Interviewer: The target is the RNA polymerase subunit sigma-70 from Oscillospiraceae, or possibly one domain of it: MEPMTPDQIKKLLQKYYDIPQMIDEELATIRHCQEERGKFSLSSPILSGLPTGKGSTSDQTANAAMRDNTIYFDRQIESCQKRIASLQEQRDWCQVALSTLGRAERRILELAYMGPKDRRQREKWSGRRPTWKEIAADTEYCDAGWVSQKADSLLKDLSDLSPQEVFSWIS

The starting design is a helical minibinder of 82 residues: SLLEEVAAQMEADHAKNKAAFEAAKTAEELEVVYAEVKKTEAENKEKAKGLSKEDKRKLLDNIGLVLELKMETKKKIKKLRQ

Co-folded model of the target and the binder:
């Protein structure tokens, strides 16, 4: 597994608080697919496995259509499940990455990149991203230029943290 | 609980490795610390095998602390050997 670049890490941090909603959207898609697949069962005795009267319960055209619809929805469900697993791995990596940092360092990255969904941003800056000057003041660093350079340095440090090491812990 | 037992063992091993890191003065001593941290990583995975994925996620902060020490030890070895 390749290490992430500082730019990739920045983008991952920017979506971090969105990941739970992204997972919920995939779960809603799974529920939709399960409901659609179930409709074929409820609308046909053949799909439900109930005996029909005289005649074949295994019309090849009807059975082929049922198999094709099942395959379609099963593929969509599997795709959603794979995306959920990937999103959870990204979330797990971010938790470890942030835990490798000191409190002030973590605060810098949270304020700079993790967006208006950070509770402190929502309360203090009304959902907007704070400026580097405001971040410097909040974290008690000396000025905006130093804080910006520190943030870049922290992203470079995190690029040494292998995604594989985090993923192997969970699996 | 198994989770509490594993967490306590992970914390104790990390504290020992952290103390060894802070006591080390040469690149050779830090190489020993680095090897012990890598051994701790492997042992933590073995200790955690009985845990659910959800419980393993509760220990991610502990994993982060161990990884921080591993990276810090490697950087200090490189610095001393320049």
């Amino acid at each position: 597994m390749e290490p992430m670049t500082p730019d990739q890490i920045k983008k991952l941090l920017q979506k971090y608080y969105d990941i739970p909603q992204m997972i919920d959207e995939e779960l809603a898609t799974i529920r939709h697919c399960q409901e659609e697949r179930g409709k074929f069962s409820l609308s046909s005795p053949i799909l439900s496995g109930l005996p029909t009267g005289k005649g074949s319960t295994s019309d090849q055209t009807a059975n082929a259509a049922m198999r094709d619809n099942t395959i379609y929805f099963d593929r969509q469900i599997e795709s959603c499940q794979k995306r959920i697993a990937s999103l959870q791995e990204q979330r797990d990596w971010c938790q470890v990455a942030l835990s490798t940092l000191g409190r002030a360092e973590r605060r810098i990255l949270e304020l700079a990149y993790m967006g208006p969904k950070d509770r402190r941003q929502r309360e203090k800056w009304s959902g907007r991203r704070p400026t580097w000057k405001e971040i410097a003041a909040d974290t008690e660093y000396c000025d905006a230029g130093w804080v910006s350079q520190k943030a870049d340095s922290l992203l470079k440090d995190l690029s040494d943290l292998s995604p594989q090491e985090v993923f192997s812990w969970i699996s | 609980s198994l989770l509490e037992e594993v967490a306590a063992q992970m914390e104790a091993d990390h504290a020992k490795n952290k103390a060894a890191f802070e006591a080390a003065k040469t690149a050779e001593e830090l190489e020993v610390v680095y090897a012990e941290v890598k051994k701790t990583e492997a042992e933590n995975k073995e200790k955690a095998k009985g845990l659910s994925k959800e419980d393993k996620r509760k220990l991610l902060d502990n994993i982060g602390l161990v990884l921080e020490l591993k990276m810090e030890t490697k950087k200090k070895i490189k610095k001393l050997r320049q």

Where do they meet?

Designer: Mainly along the binder's third helix, which lies across the target's helix from Gln88 to Thr100 and its tail around Glu165, Trp169 and Ile170. The binder's first two helices also reach Trp169. Residues numbered above 82 always belong to the target, and the rest to the binder unless I say otherwise. All structures and binding effects here are computed, and none is measured. We compare each variant with the parent, the best design up to that point.

Interviewer: The first variant combines K45R, K56R and D61K. Lys45 contacts Ser168 and Trp169, Lys56 holds Trp169, Ile170 and Ser171, and Asp61 rests on Ser99. Does it sacrifice binding strength?

Designer: Yes, predicted strength falls. Arg45 gains a hydrogen bond to Glu165's backbone, but Arg56 forms hydrogen bonds without the lysine's packing, and Lys61 only grazes Ser99. Poorer packing may be the cost.

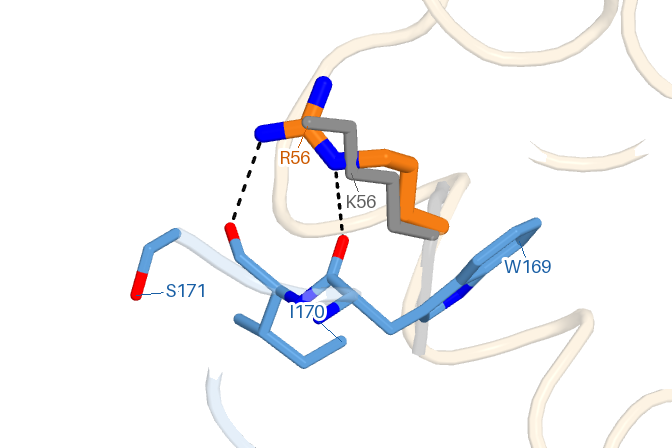
K56R beside the target's Trp169, Ile170 and Ser171, with the old side chain gray, the new one orange and target residues blue. These views use one predicted model apiece and draw its polar contacts as dashes; a bond that most other predictions lack is treated as absent in the text.

Interviewer: What do just K56R and D61K, from those same contacts, do to affinity?

Designer: They reduce it in the prediction, so the loss doesn't require K45R. Arg56 packs on Ile170, but it no longer lies against Trp169, and neither do Met10 and Leu59. That suggests a disturbed fit around the tryptophan.

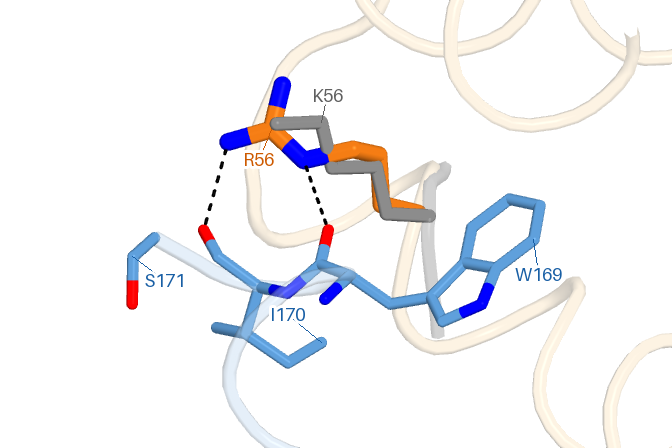
K56R with the target's Trp169, Ile170 and Ser171.

Interviewer: Glu54 has no lasting target contact, and Leu67 only brushes Val96, Leu161 and Glu165. How would E54A with L67M change the interaction?

Designer: It is predicted to strengthen it, and this becomes the parent. Met67 packs against Leu161, Glu165 and Val166, while Ala54 stays clear of the target. Methionine's longer, flexible chain probably fills space that leucine can't reach, although the mutations aren't separated.

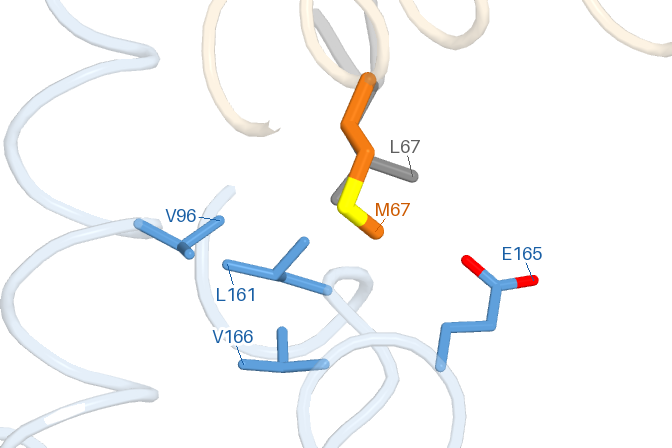
L67M among the target's Val96, Leu161, Glu165 and Val166.

Interviewer: Would you expect K56Y, replacing the lysine that holds the target's tail, to loosen the binder's hold?

Designer: Yes, the modelled hold loosens greatly. Tyr56 finds no stable contact and the binder shifts, taking Lys53 and Arg57 off Ile170 and Leu59 off Trp169. A rigid ring apparently can't replace a slender chain that both packs and hydrogen-bonds to the tail's backbone.

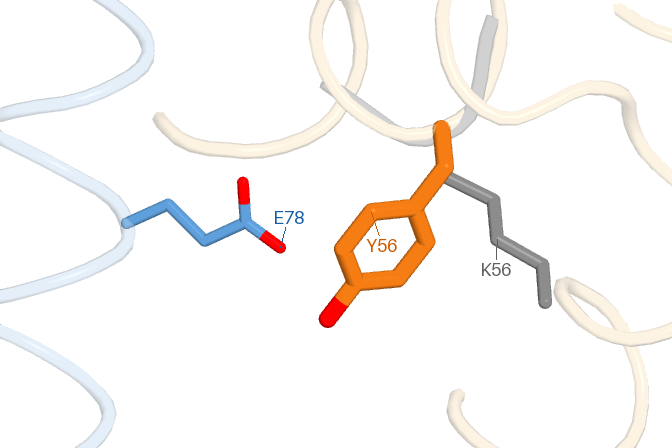
K56Y near the target's Glu78, with the old binder laid onto the new pose.

Interviewer: Asp61 hydrogen-bonds to Gln95, Ile63 lies on Trp169, and Glu68 on Thr100. Do D61Q, I63E and E68S together sacrifice strength?

Designer: No, predicted strength is preserved, and the parent stays. Gln61 rests on Ser99, Glu63 still meets Trp169, and Ser68 adds a hydrogen bond to Thr100's backbone. These positions seem tolerant, unless gains and losses cancel.

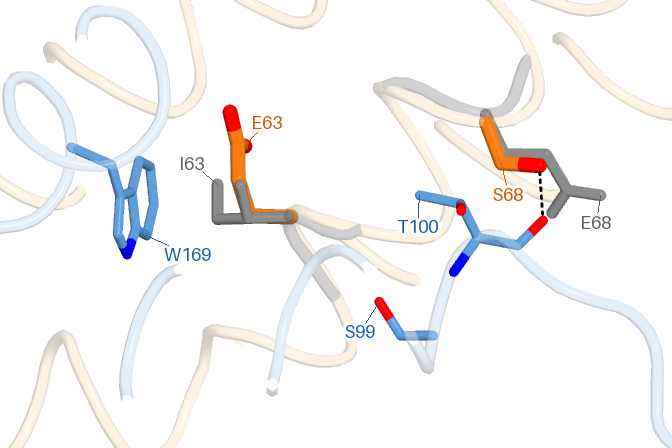
E68S and I63E with the target's Ser99, Thr100 and Trp169.

Interviewer: Lys53 packs against Ile170. What does reversing its charge with K53E do to affinity?

Designer: It raises predicted affinity, so we carry it forward. Glu53 hardly reaches Ile170, but its neighbours rearrange. Glu41 settles on Trp169 as Asn44 leaves it, Ile63 reaches Val96, and Lys56 trades its Trp169 contacts for a hydrogen bond to Ile170's backbone. The benefit may be indirect, since the glutamate's own contacts don't explain it.

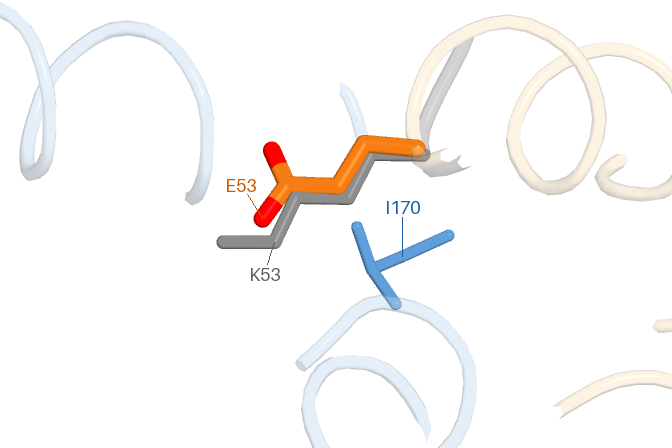
K53E beside the target's Ile170.

Interviewer: Glu43, on the second helix, makes no consistent target contact. How would E43A change the interaction?

Designer: It likely wouldn't, by the prediction. Ala43 is also away from the interface, and alanine generally suits a helix. We keep the parent.

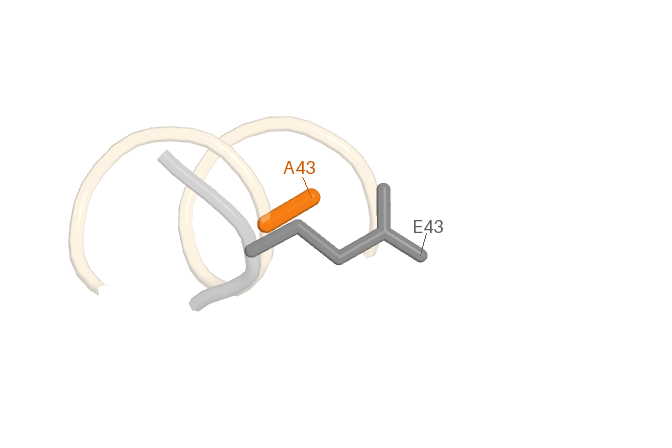
E43A, with no target residue close enough to draw.

Interviewer: Met10 reaches from the first helix to Trp169. Would M10N loosen the hold?

Designer: Yes, the predicted hold is much looser. Asn10 scarcely reaches the ring, while Ile63 loses Val96 and Met71 loses Thr100. A short polar side chain probably can't cover the tryptophan, and it may also support the helical bundle less well.

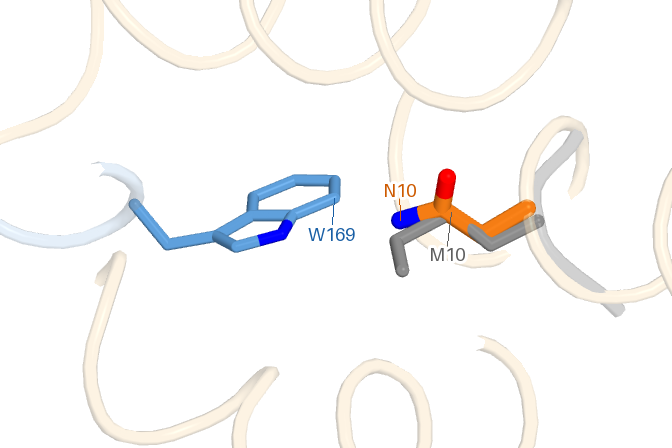
M10N beside the target's Trp169.

Interviewer: Next door, Gln9 has no lasting contact with the target. Does Q9L sacrifice strength?

Designer: No, computed strength is about the same, and the parent stays. Leu9 doesn't engage the target either, so its hydrophobicity presumably goes unused.

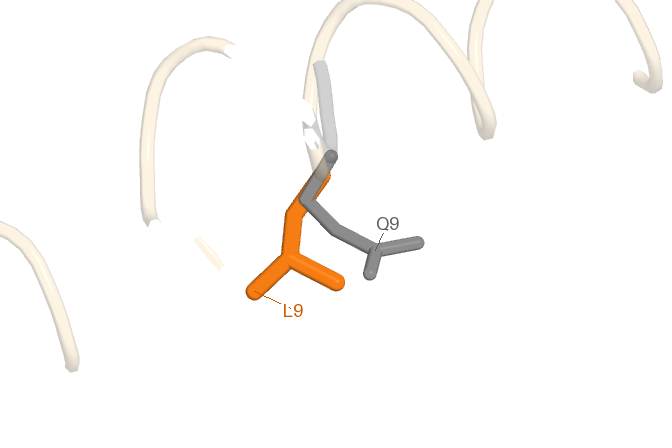
Q9L, with no target residue near enough to show.

Interviewer: Lys56 holds Ile170, Leu60 sits on Asp92, Gln95 and Val96, and Glu68 on Thr100. What do K56M, L60A and E68Y do to affinity?

Designer: They reduce predicted affinity sharply, and the binder has no reliable placement from which to read contacts. Methionine lacks lysine's hydrogen-bonding tip and alanine removes most of leucine's bulk, so either could be responsible. The tyrosine can't be excluded.

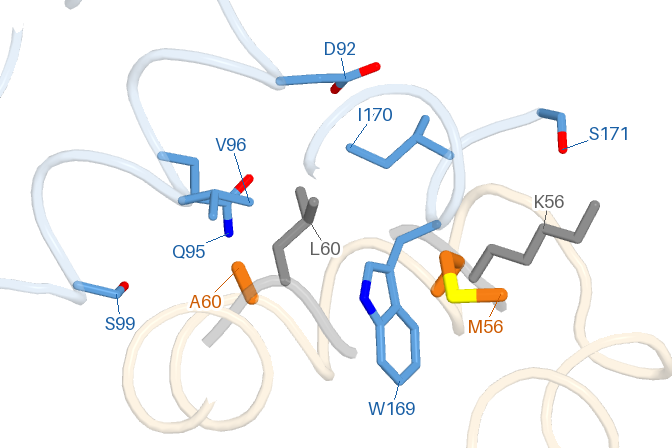
L60A and K56M with target residues including Asp92, Gln95, Val96, Trp169 and Ile170.

Interviewer: Glu53 grazes Ile170, and Lys56 binds it. Arg57 packs on Gln88, Asp92 and Ile170 and forms a salt bridge with Asp92. How would E53D, K56R and R57Q change the interaction?

Designer: The prediction is a large weakening. Asp53 remains marginal, Arg56 keeps the backbone hydrogen bond without the packing, and Gln57 has only a hydrogen bond to Asp92. Stripping the cover from Ile170 may be the problem. Every variant so far that replaces Lys56 fares worse.

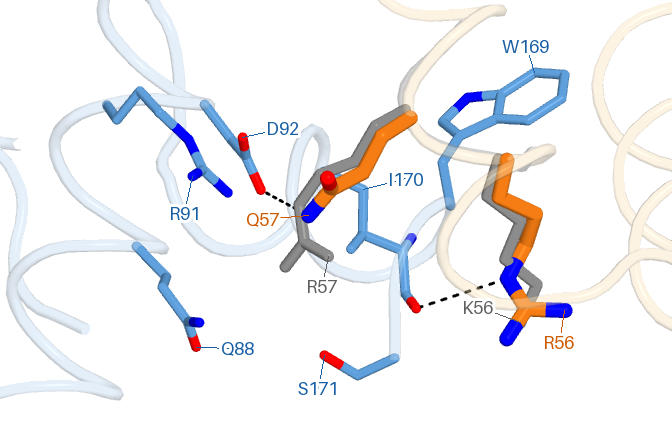
R57Q and K56R with target residues including Gln88, Asp92, Trp169 and Ile170.

Interviewer: Asp61 hydrogen-bonds to Gln95 and Ser99, Glu68 touches Thr100, and Met71 touches Thr100, Asp160 and Leu161. Would D61K, E68Q and M71L loosen the hold?

Designer: No, the modelled hold is essentially unchanged, so the parent stays. Lys61 rests on Ser99, Gln68 hydrogen-bonds to Thr100's backbone, and Leu71 keeps only Asp160. Since D61K is tolerated here, K56R looks the likelier cause of their earlier joint losses.

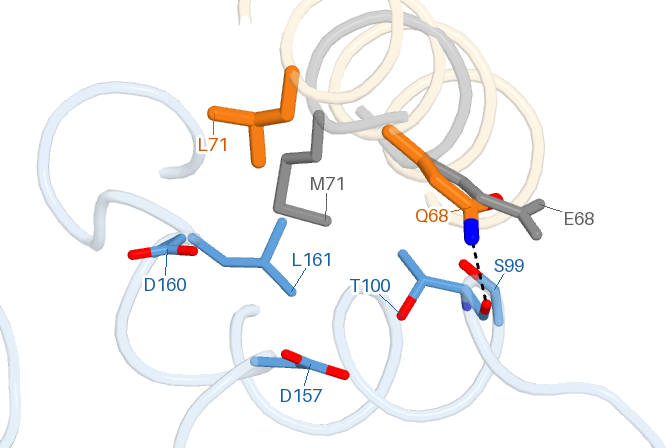
M71L and E68Q with the target's Ser99, Thr100, Asp157, Asp160 and Leu161.

Interviewer: Leu60 lies on the target's helix around Val96, Leu65 skims Ser99, and Met67 packs on Leu161 and Glu165. Do L60I, L65Y and M67R sacrifice strength?

Designer: Yes, a great deal of predicted strength, and no dependable binding arrangement emerges. Arginine might seem a partner for Glu165, but it puts a charge into a largely hydrophobic patch. That is a plausible cause, though the other mutations may contribute.

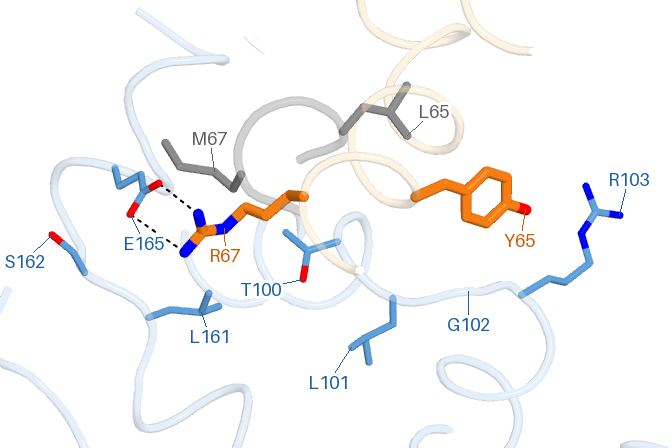
M67R and L65Y with target residues including Thr100, Arg103, Leu161 and Glu165.

Interviewer: Ile63 contacts both Val96 and Trp169. What does I63V do to affinity?

Designer: It leaves predicted affinity alone, and we stay with isoleucine. Val63 keeps both contacts, so the extra carbon seems dispensable.

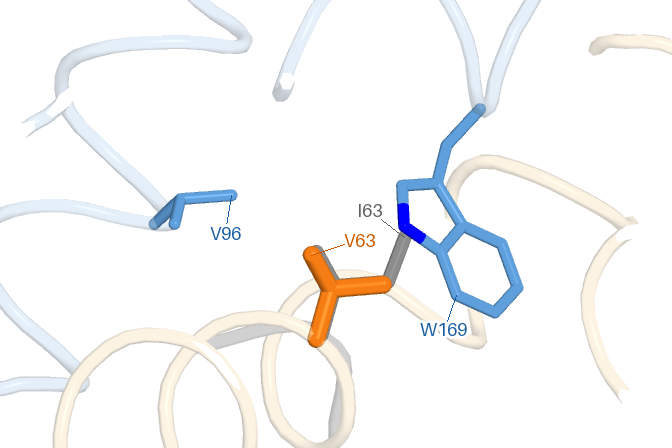
I63V with the target's Val96 and Trp169.

Interviewer: Glu43 and Leu69 make no regular target contact, while Glu68 rests on Thr100. How would E43A, E68W and L69A change the interaction?

Designer: They would strengthen it, according to the prediction, making this the new parent. Trp68 lies on Thr100, which Met71 leaves, and Met67 adds Val96 and Val166. Neither alanine engages the target. E43A alone is neutral, so the broad ring may cover Thr100 better, but L69A could matter too.

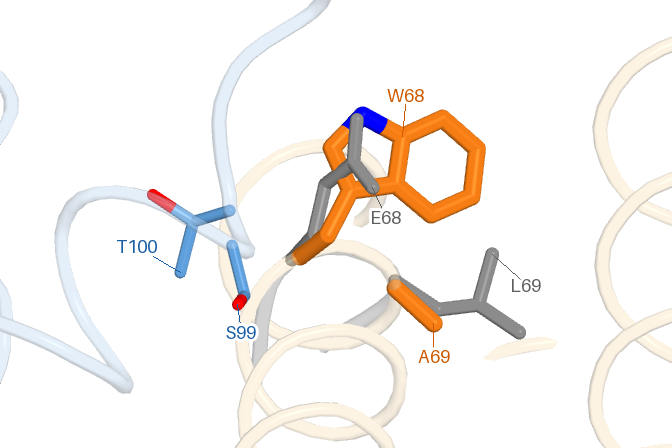
E68W and L69A with the target's Ser99 and Thr100.

Interviewer: Leu60 packs on Asp92, Gln95 and Val96, Gly64 lies just off Val96, Ser99 and Thr100, and Met71 meets Leu161. Would L60A, G64F and M71R loosen the hold?

Designer: Yes, the predicted hold is far looser, with no trustworthy placement. Alanine may leave a cavity, phenylalanine may crowd the gap where glycine lets the helices approach, and arginine brings charge beside Leu161. We can't separate those effects.

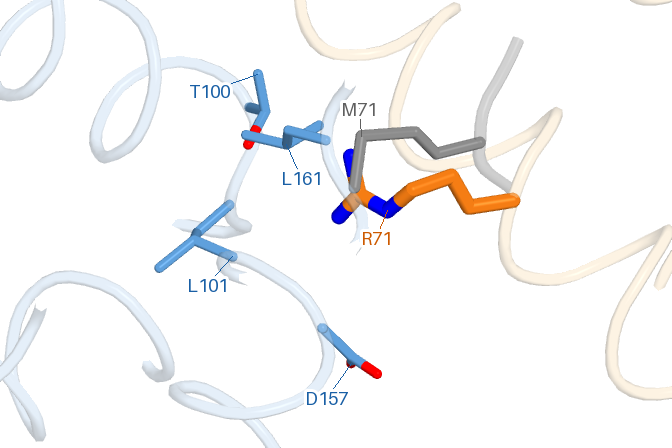
M71R with the target's Thr100, Leu101, Asp157 and Leu161.

Interviewer: Does R57I sacrifice strength, given Arg57's salt bridge to Asp92 and its packing on Gln88 and Ile170?

Designer: No, predicted strength is about preserved, and the parent stays. Ile57 keeps only the Ile170 contact, and Met67 slips off Val96. The salt bridge therefore seems optional. Covering Ile170, which the earlier Gln57 doesn't do, may count for more.

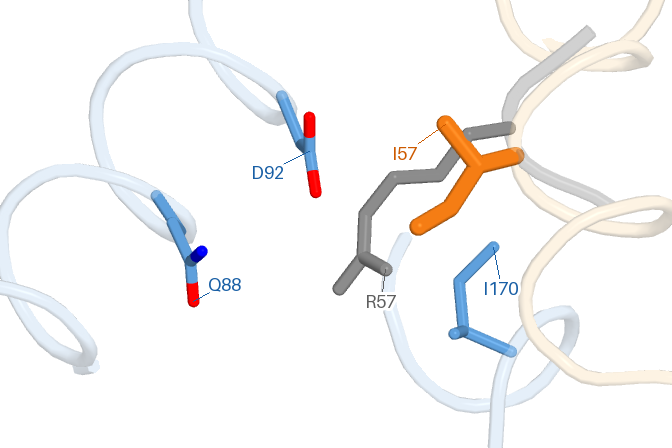
R57I with the target's Gln88, Asp92 and Ile170.

Interviewer: Lys45 hydrogen-bonds to Ser168 and lies on Trp169, Leu60 spans Asp92, Gln95 and Val96, and Trp68 covers Thr100. What do K45I, L60I and W68H do to affinity?

Designer: They reduce predicted affinity. His68 keeps Thr100 and hydrogen-bonds to its backbone, but Ile45 loses Ser168 and Ile60 loses Asp92. Ala48 also leaves Trp169, and Lys56 drops its hydrogen bond to Ile170. Several small losses probably add up.

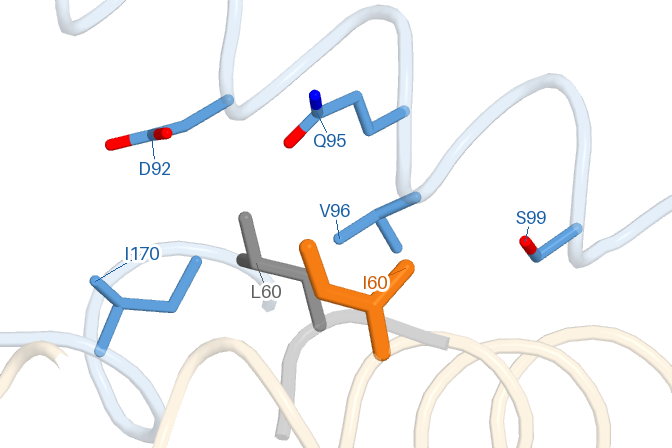
L60I with the target's Asp92, Gln95, Val96, Ser99 and Ile170.

Interviewer: Which design is best overall?

Designer: The parent carrying E43A, K53E, E54A, L67M, E68W and L69A. It has a confidently modelled interface and is predicted to bind far better than the start: SLLEEVAAQMEADHAKNKAAFEAAKTAEELEVVYAEVKKTEAANKEKAKGLSEADKRKLLDNIGLVMWAKMETKKKIKKLRQ

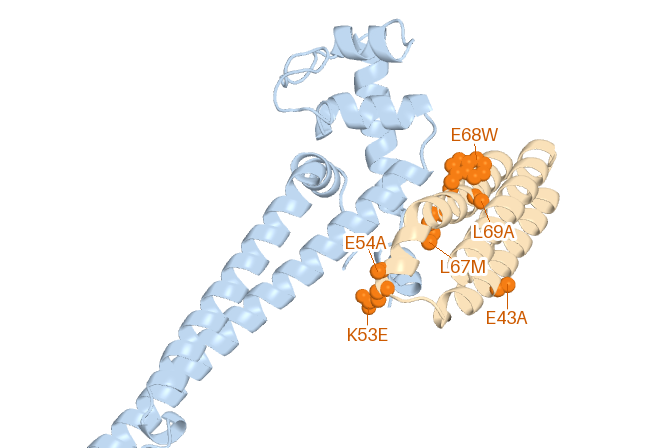
The final complex, with the target pale blue, the binder pale orange and side chains that differ from the start as orange spheres.

Interviewer: So what does this target want from a binder?

Designer: The predictions favor a close fit around its tail. Met10, Glu41, Lys45, Ala48 and Ile63 surround Trp169, and Lys56 holds Ile170 by packing and a backbone hydrogen bond. Position 10 seems to need a long nonpolar chain, and position 56 lysine, with glutamate preferred to lysine nearby at 53.

Along the third helix, they favor leucine at 60 over Val96, methionine at 67 among Val96, Leu161 and Val166, and tryptophan at 68 on Thr100, though that evidence comes from combined mutations. Positions 57, 61 and 63 are more forgiving. Lys70 and Lys75 form salt bridges to Glu165 and Asp157, but no variant tests them.

The clearest things to avoid are asparagine at 10 and tyrosine at 56. With less certainty, the predictions also argue against arginine at 56 or 67, shrinking or reshaping Leu60, and adding bulk at Gly64.